Fitting a minibinder to a bacterial pyridoxamine 5'-phosphate oxidase

A lone aspartate stands out on one face of pyridoxamine 5'-phosphate oxidase from Geodermatophilaceae. It is the only acidic residue in a site rich in leucine, proline and small side chains. Our 65-residue minibinder meets this site with two helices and an N-terminal loop.

Target sequence (possibly one domain of the enzyme): MPTTDPDRRHEALVREDCLRLLATTAIGRLAYTQAALPVVRPVSFSLDGDEVLIPATPGSPLLGAVRGSVVAFEADAYDAIARTGWTVTVIGPSRVLGGLPRPDLCLIAVHQGLVRGWRTCAPPLG

Starting binder: DSFFNFSSDPREFARFRARIMAKLRRNAEEAARNGTEEERRNMALKFRMFEEFFDAMEEEIRRRQ

Computed backbone of the complex, before any changes:
Amino acid sequence: MPTTDPDRRHEALVREDCLRLLATTAIGRLAYTQAALPVVRPVSFSLDGDEVLIPATPGSPLLGAVRGSVVAFEADAYDAIARTGWTVTVIGPSRVLGGLPRPDLCLIAVHQGLVRGWRTCAPPLG
Amino acid sequence: DSFFNFSSDPREFARFRARIMAKLRRNAEEAARNGTEEERRNMALKFRMFEEFFDAMEEEIRRRQ
């Protein structure tokens, strides 16, 4: 969120609007803890029911870091012409879908437990 | 069981893939009609990424039969 623009208003988003906005973008960031350090990685995602689905590729360190832990997922957008934007963060427990002993391909599911978002609005005309 | 096993139930995989891809296709079509140029590109990209991912999963499921 560009917070240095003094003529813009910032509004908290309700959950439904947060989820609607997430559906308009392709890439987010998954934040998790690995070896006691915060790690942030860009990820593709889709929404399905009360989960964020994240495809994981073979050998990804995500698989070891996200099994059962609480993680954060974030996406945002900024329109530089209108000087408006939004951010949405989803925090929840994670799990791996697939269940295969050897699968190099799987989905990570992040439960939409806490969904928070903010938007920067255009100023009133006048 | 909440556990989802793609290689043990090809019909469950097919239903799951169809549900996700239908939503992504609708979003891509809507962005193409009514979205900004950026939104159109984003939704097209997301559709292709999931399509490729599901194709790879389907191949892996087939290989394990």

All structures and outcomes here come from computer prediction, not measurement, and real binding may differ. Each step alters the best design so far, called the parent. Substitutions are always in the binder.

We begin with I20Y and E39Q. In the first helix, I20 rests against target D48 and L53, while E39 in the second helix grazes target T24. Does this variant bind less well than the parent?

Prediction: Yes, far less well, and no reliable bound structure emerges. Tyrosine may be too large for the space at position 20, but the two substitutions cannot be separated.

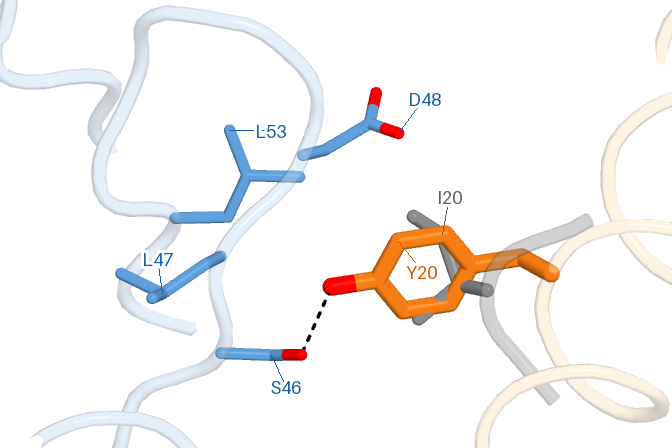
I20Y beside target S46, L47, D48 and L53, with the old side chain gray, the new one orange and target residues blue. Here and below, any dashes link polar atoms that lie close in one sampled model; some don't hold up in repeat predictions, and the text doesn't count them.

S2E and N5D add negative charge to the binder's loop, where S2 brushes target R95 and N5 brushes target G98. Is this variant predicted to bind more strongly?

Prediction: Yes, it appears stronger and becomes the parent. D5 settles against target P101, and E2 lightly touches target R95, V96 and L97. Binder F3 gains target V96 and C106, and binder F4 forms a backbone hydrogen bond with target L97. A better-seated loop is the likely benefit, whichever substitution brings it about.

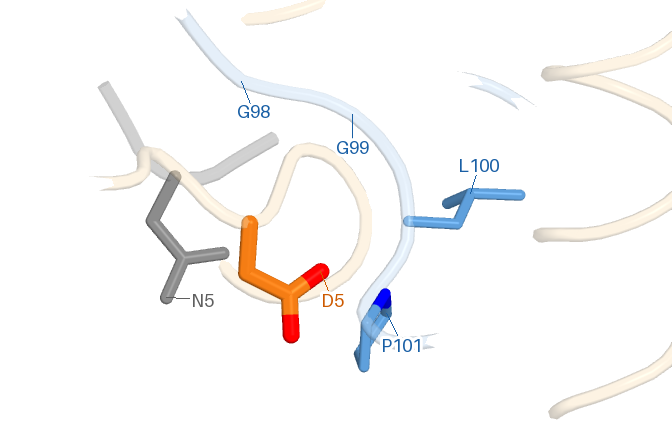
N5D with target G98, G99, L100 and P101.

R64Y changes the end of the second helix, where the arginine lies against target L100. In which direction should affinity shift?

Prediction: Downward; affinity likely drops. Y64 finds no steady partner, and binder F4 loses its backbone bonds to target L97 and G99. A rigid ring may fit poorly here, though that does not explain the distant loop changes.

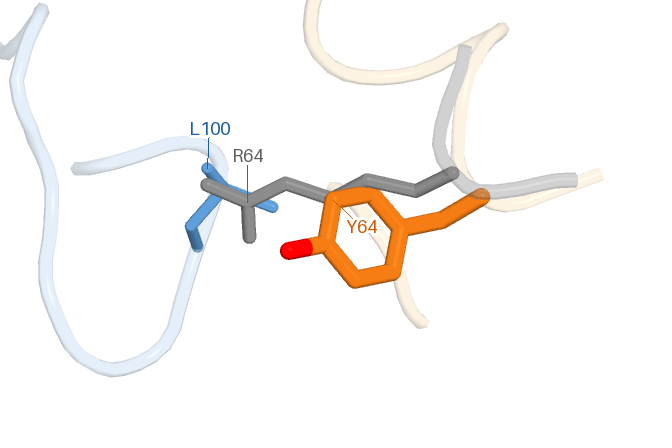
R64Y near target L100, with the old binder laid onto the new pose.

F50A and I61M both alter the second helix. F50 covers target F45, S46 and P55, and I61 contacts target L100. Which way does affinity move?

Prediction: Sharply downward, with no dependable pose. Trading a ring for a methyl group probably leaves a hollow in the middle of the interface, although I61M may contribute.

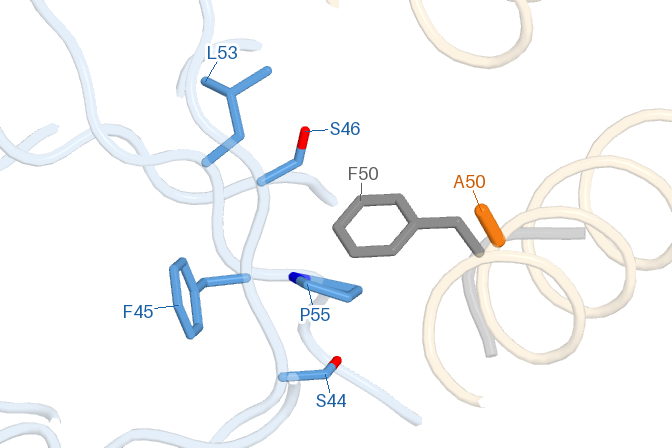
F50A with target S44, F45, S46, L53 and P55, the variant laid onto the earlier design's pose.

D5G removes the side chain touching target P101, and F50E replaces the ring over target F45, S46 and P55. Does this variant show enhanced affinity?

Prediction: No, greatly diminished, and the model cannot place the binder with confidence. Burying a charge on a largely nonpolar patch is usually costly, and glycine may also loosen the loop.

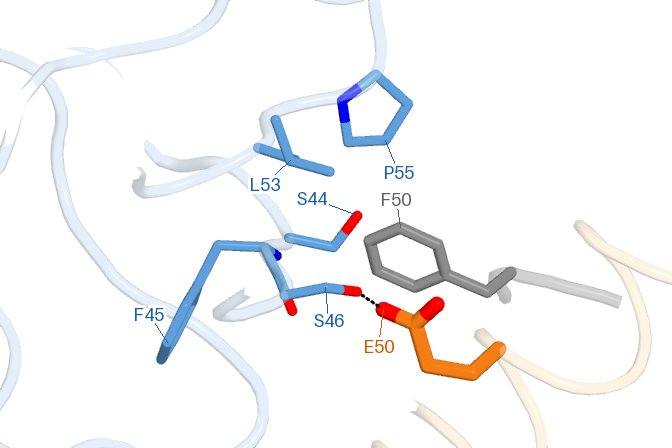
F50E with target S44, F45, S46, L53 and P55.

E39I and N42F make the start of the second helix more hydrophobic. In the parent, E39 leans on target T24, while N42 hydrogen bonds to that residue's backbone and touches target T25. Does the variant bind less well?

Prediction: Yes, less well. I39 only skims target T24, and F42 only skims target A26. Phenylalanine's side chain cannot replace the asparagine's hydrogen bond, which may account for part of the decline.

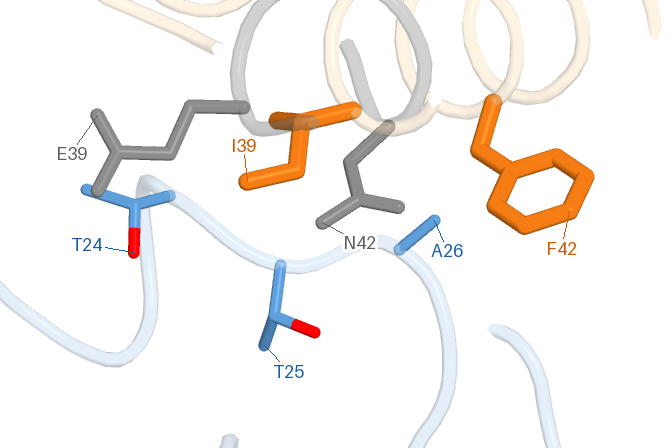
N42F and E39I with target T24, T25 and A26.

F4I changes a loop residue whose backbone bonds to target L97 and G99. Is the variant predicted to bind more strongly?

Prediction: Yes, it appears stronger, and I4 is carried forward. The same backbone bonds remain, so the contacts do not explain the gain. Isoleucine favors extended, strand-like conformations, which might suit this pairing.

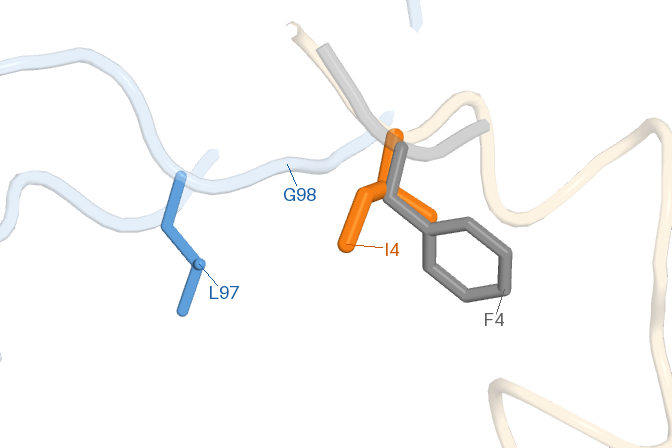
F4I with target L97 and G98.

Next come M49I and R64L. M49 lies across target I27 and S44, and in this parent R64 hydrogen bonds to the backbone of target R102. In which direction should affinity shift?

Prediction: Neither; affinity is likely about the same, and the parent stays. I49 keeps only target S44, while L64 exchanges the hydrogen bond for contact with target P101. Either the changes matter little or they offset each other.

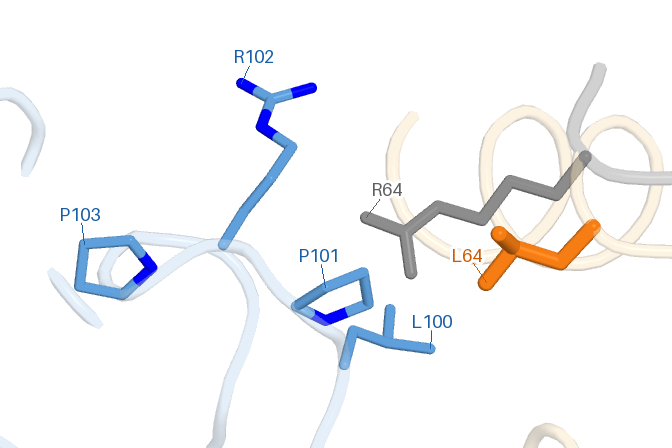
R64L with target L100, P101, R102 and P103.

F53S and M57L fall on successive helical turns. F53 sits among target P55, L105, C106 and L107, and M57 reaches target G99, L100 and L105. Which way does affinity move?

Prediction: Steeply downward. S53 hardly reaches the ring's former partners, and L57 retains only target L105. The binder's loop also slips, with I4 pairing with target V96 instead of L97 and G99. A small polar serine probably cannot fill this hydrophobic patch, though M57L may share responsibility.

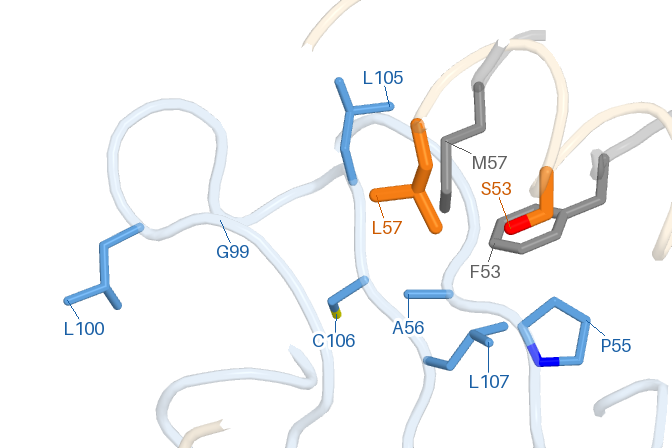
F53S and M57L with target P55, A56, G99, L100, L105, C106 and L107.

M43A and R64A shorten two long side chains. M43 spans target A23, T24 and T25, and R64 bonds to the backbone of target R102. Is affinity enhanced over the parent?

Prediction: No, diminished. A43 makes no lasting contact, while A64 touches target P101. The methionine's reach may help hold this end of the helix, but this step does not test it alone.

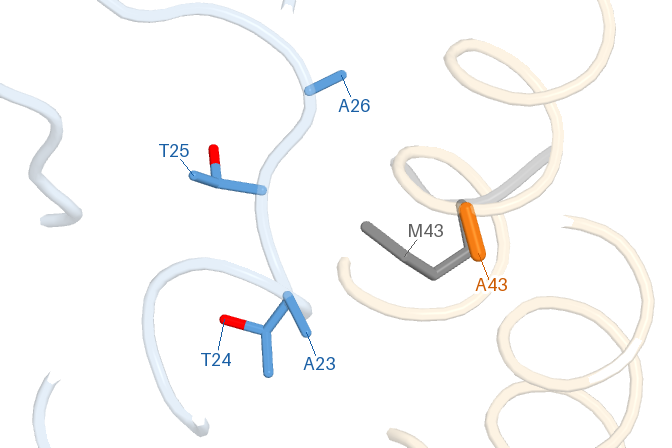
M43A with target A23, T24, T25 and A26.

F50L is also paired with R64A. Here F50 contacts target S44, F45, S46 and P55, and R64 has its bond to target R102. Does the variant bind less well?

Prediction: Yes, less well. L50 just brushes target F45 and S46, A64 has no steady contact, and binder K23 loses its hydrogen bond to the backbone of target L47. Every F50 replacement has fared worse, always with a second substitution, which suggests that the site needs the broad ring as well as hydrophobicity.

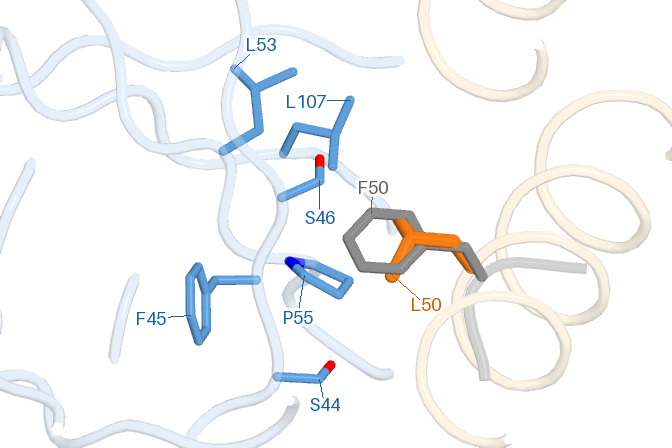
F50L with target S44, F45, S46, L53, P55 and L107.

F3D swaps out a loop ring that lies along target V96, G98, G99 and P101. Is the variant predicted to bind more strongly?

Prediction: No, it appears weaker. D3 gains a salt bridge with target R67 and a hydrogen bond to the backbone of target V96, but binder I4 loses its bond to target L97 and binder F6 its bond to target G99. The new polar contacts apparently do not repay the lost ring and rearranged loop.

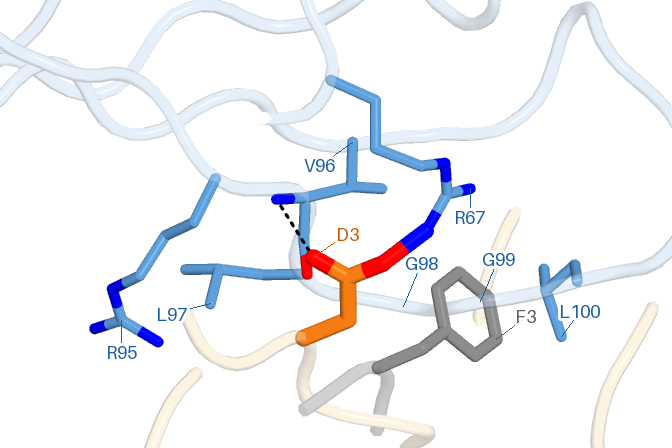
F3D with target R67, R95, V96, L97, G98, G99 and L100.

I20V trims one carbon from the side chain facing target D48 and L53. In which direction should affinity shift?

Prediction: Downward; affinity likely drops. V20 keeps the same partners, so local contacts offer little explanation, though binder I4 again slides over to target V96. Together with the tyrosine variant, this hints that isoleucine is about the size that fits.

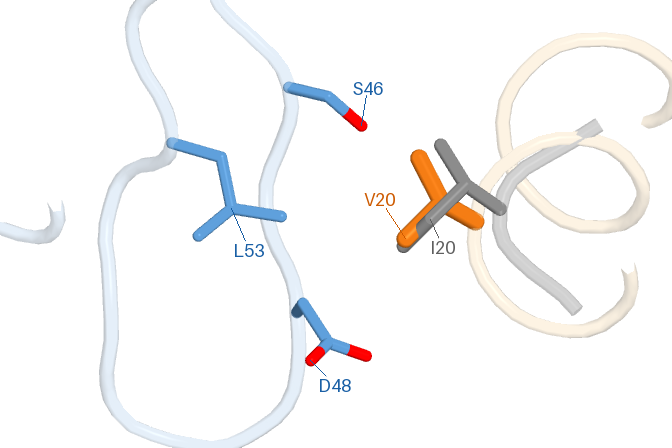
I20V with target S46, D48 and L53.

E39L and A56L put leucines at separate points on the second helix. E39 rests on target T24, and A56 just reaches target L105. Which way does affinity move?

Prediction: Upward, making this the new parent. L39 keeps the contact with target T24, and L56 now nestles against target L105. Leucine suits helices and adds nonpolar surface, a plausible benefit at either position, although neither is tested alone.

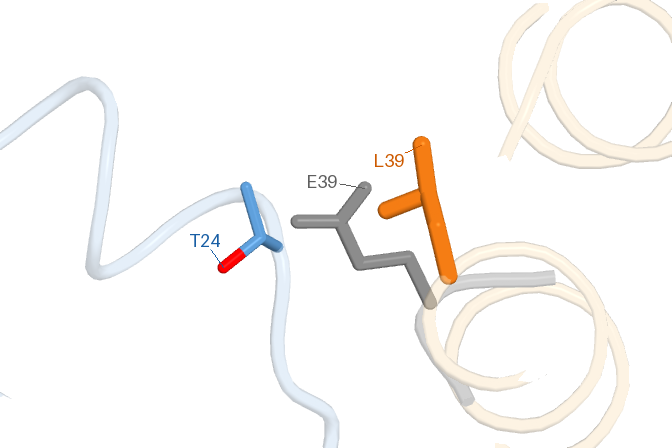
E39L with target T24.

F16L comes with R64A. In the first helix, F16 presses against target L97 and L107, while R64 still bonds to target R102. Is affinity enhanced?

Prediction: No, comparable, so the parent is kept. L16 lightly touches target D48, L53, L97 and L107, and A64 grazes target P101. Both substitutions seem tolerated, which casts more suspicion on M43A and F50L in the earlier pairs.

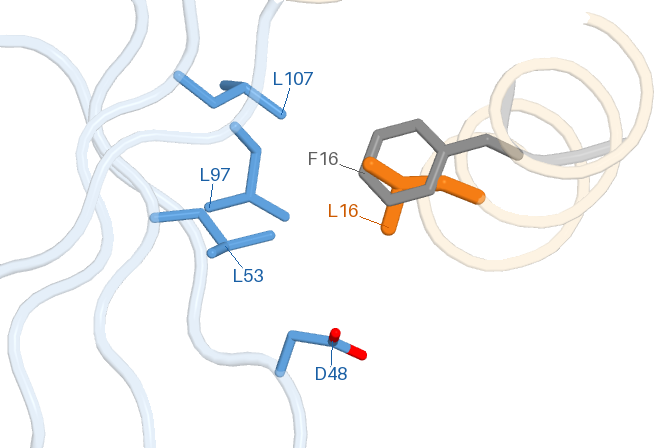
F16L with target D48, L53, L97 and L107.

K23E reverses the charge of a lysine that hydrogen bonds to the backbone of target L47, and L56H replaces the leucine against target L105. Does this variant bind less well?

Prediction: Yes, far less well. H56 still contacts target L105, but E23 merely brushes target S46 and L47. Glutamate cannot donate the lysine's hydrogen bond and may be repelled by nearby target D48. The more polar histidine could also contribute.

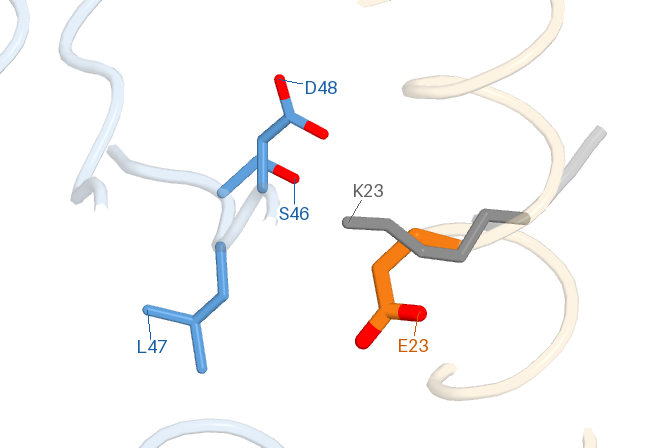
K23E with target S46, L47 and D48.

The best design overall carries S2E, F4I, N5D, E39L and A56L. It is predicted to bind far better than the starting design, with a confidently modelled interface.

Final binder: DEFIDFSSDPREFARFRARIMAKLRRNAEEAARNGTEELRRNMALKFRMFEEFFDLMEEEIRRRQ

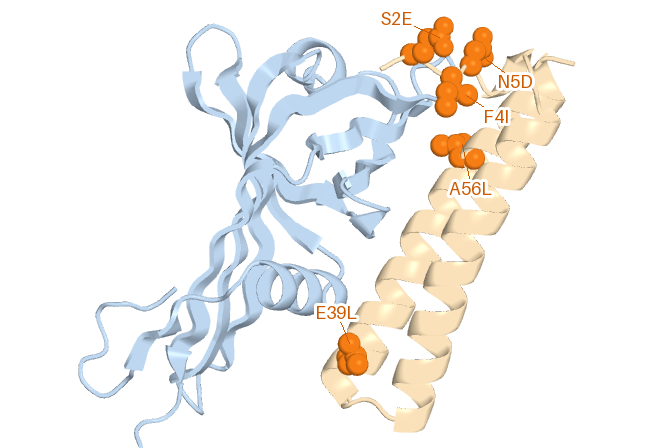
The whole final complex, with the target pale blue, the binder pale orange and side chains that differ from the start as orange spheres.

For this target, the predictions favor a hydrophobic second helix, with aromatic rings at binder positions 50 and 53 covering target F45, P55 and L105 to L107. Around them they favor methionines at 43 and 57, leucines at 39 and 56, and a hydrogen-bonding asparagine at 42, though this evidence comes from paired substitutions.

In the first helix, the models favor isoleucine at 20 and positive charge near target D48, where binder R19 forms a salt bridge and binder K23 bonds to the adjacent backbone. In the loop they favor F3, I4 and D5, with backbone pairing to target L97 and G99. Binder positions 16, 49 and 64 look more forgiving, apart from tyrosine at 64. The predictions argue against shrinking the central rings, putting acidic residues at 3, 23 or 50, and pulling the loop out of register.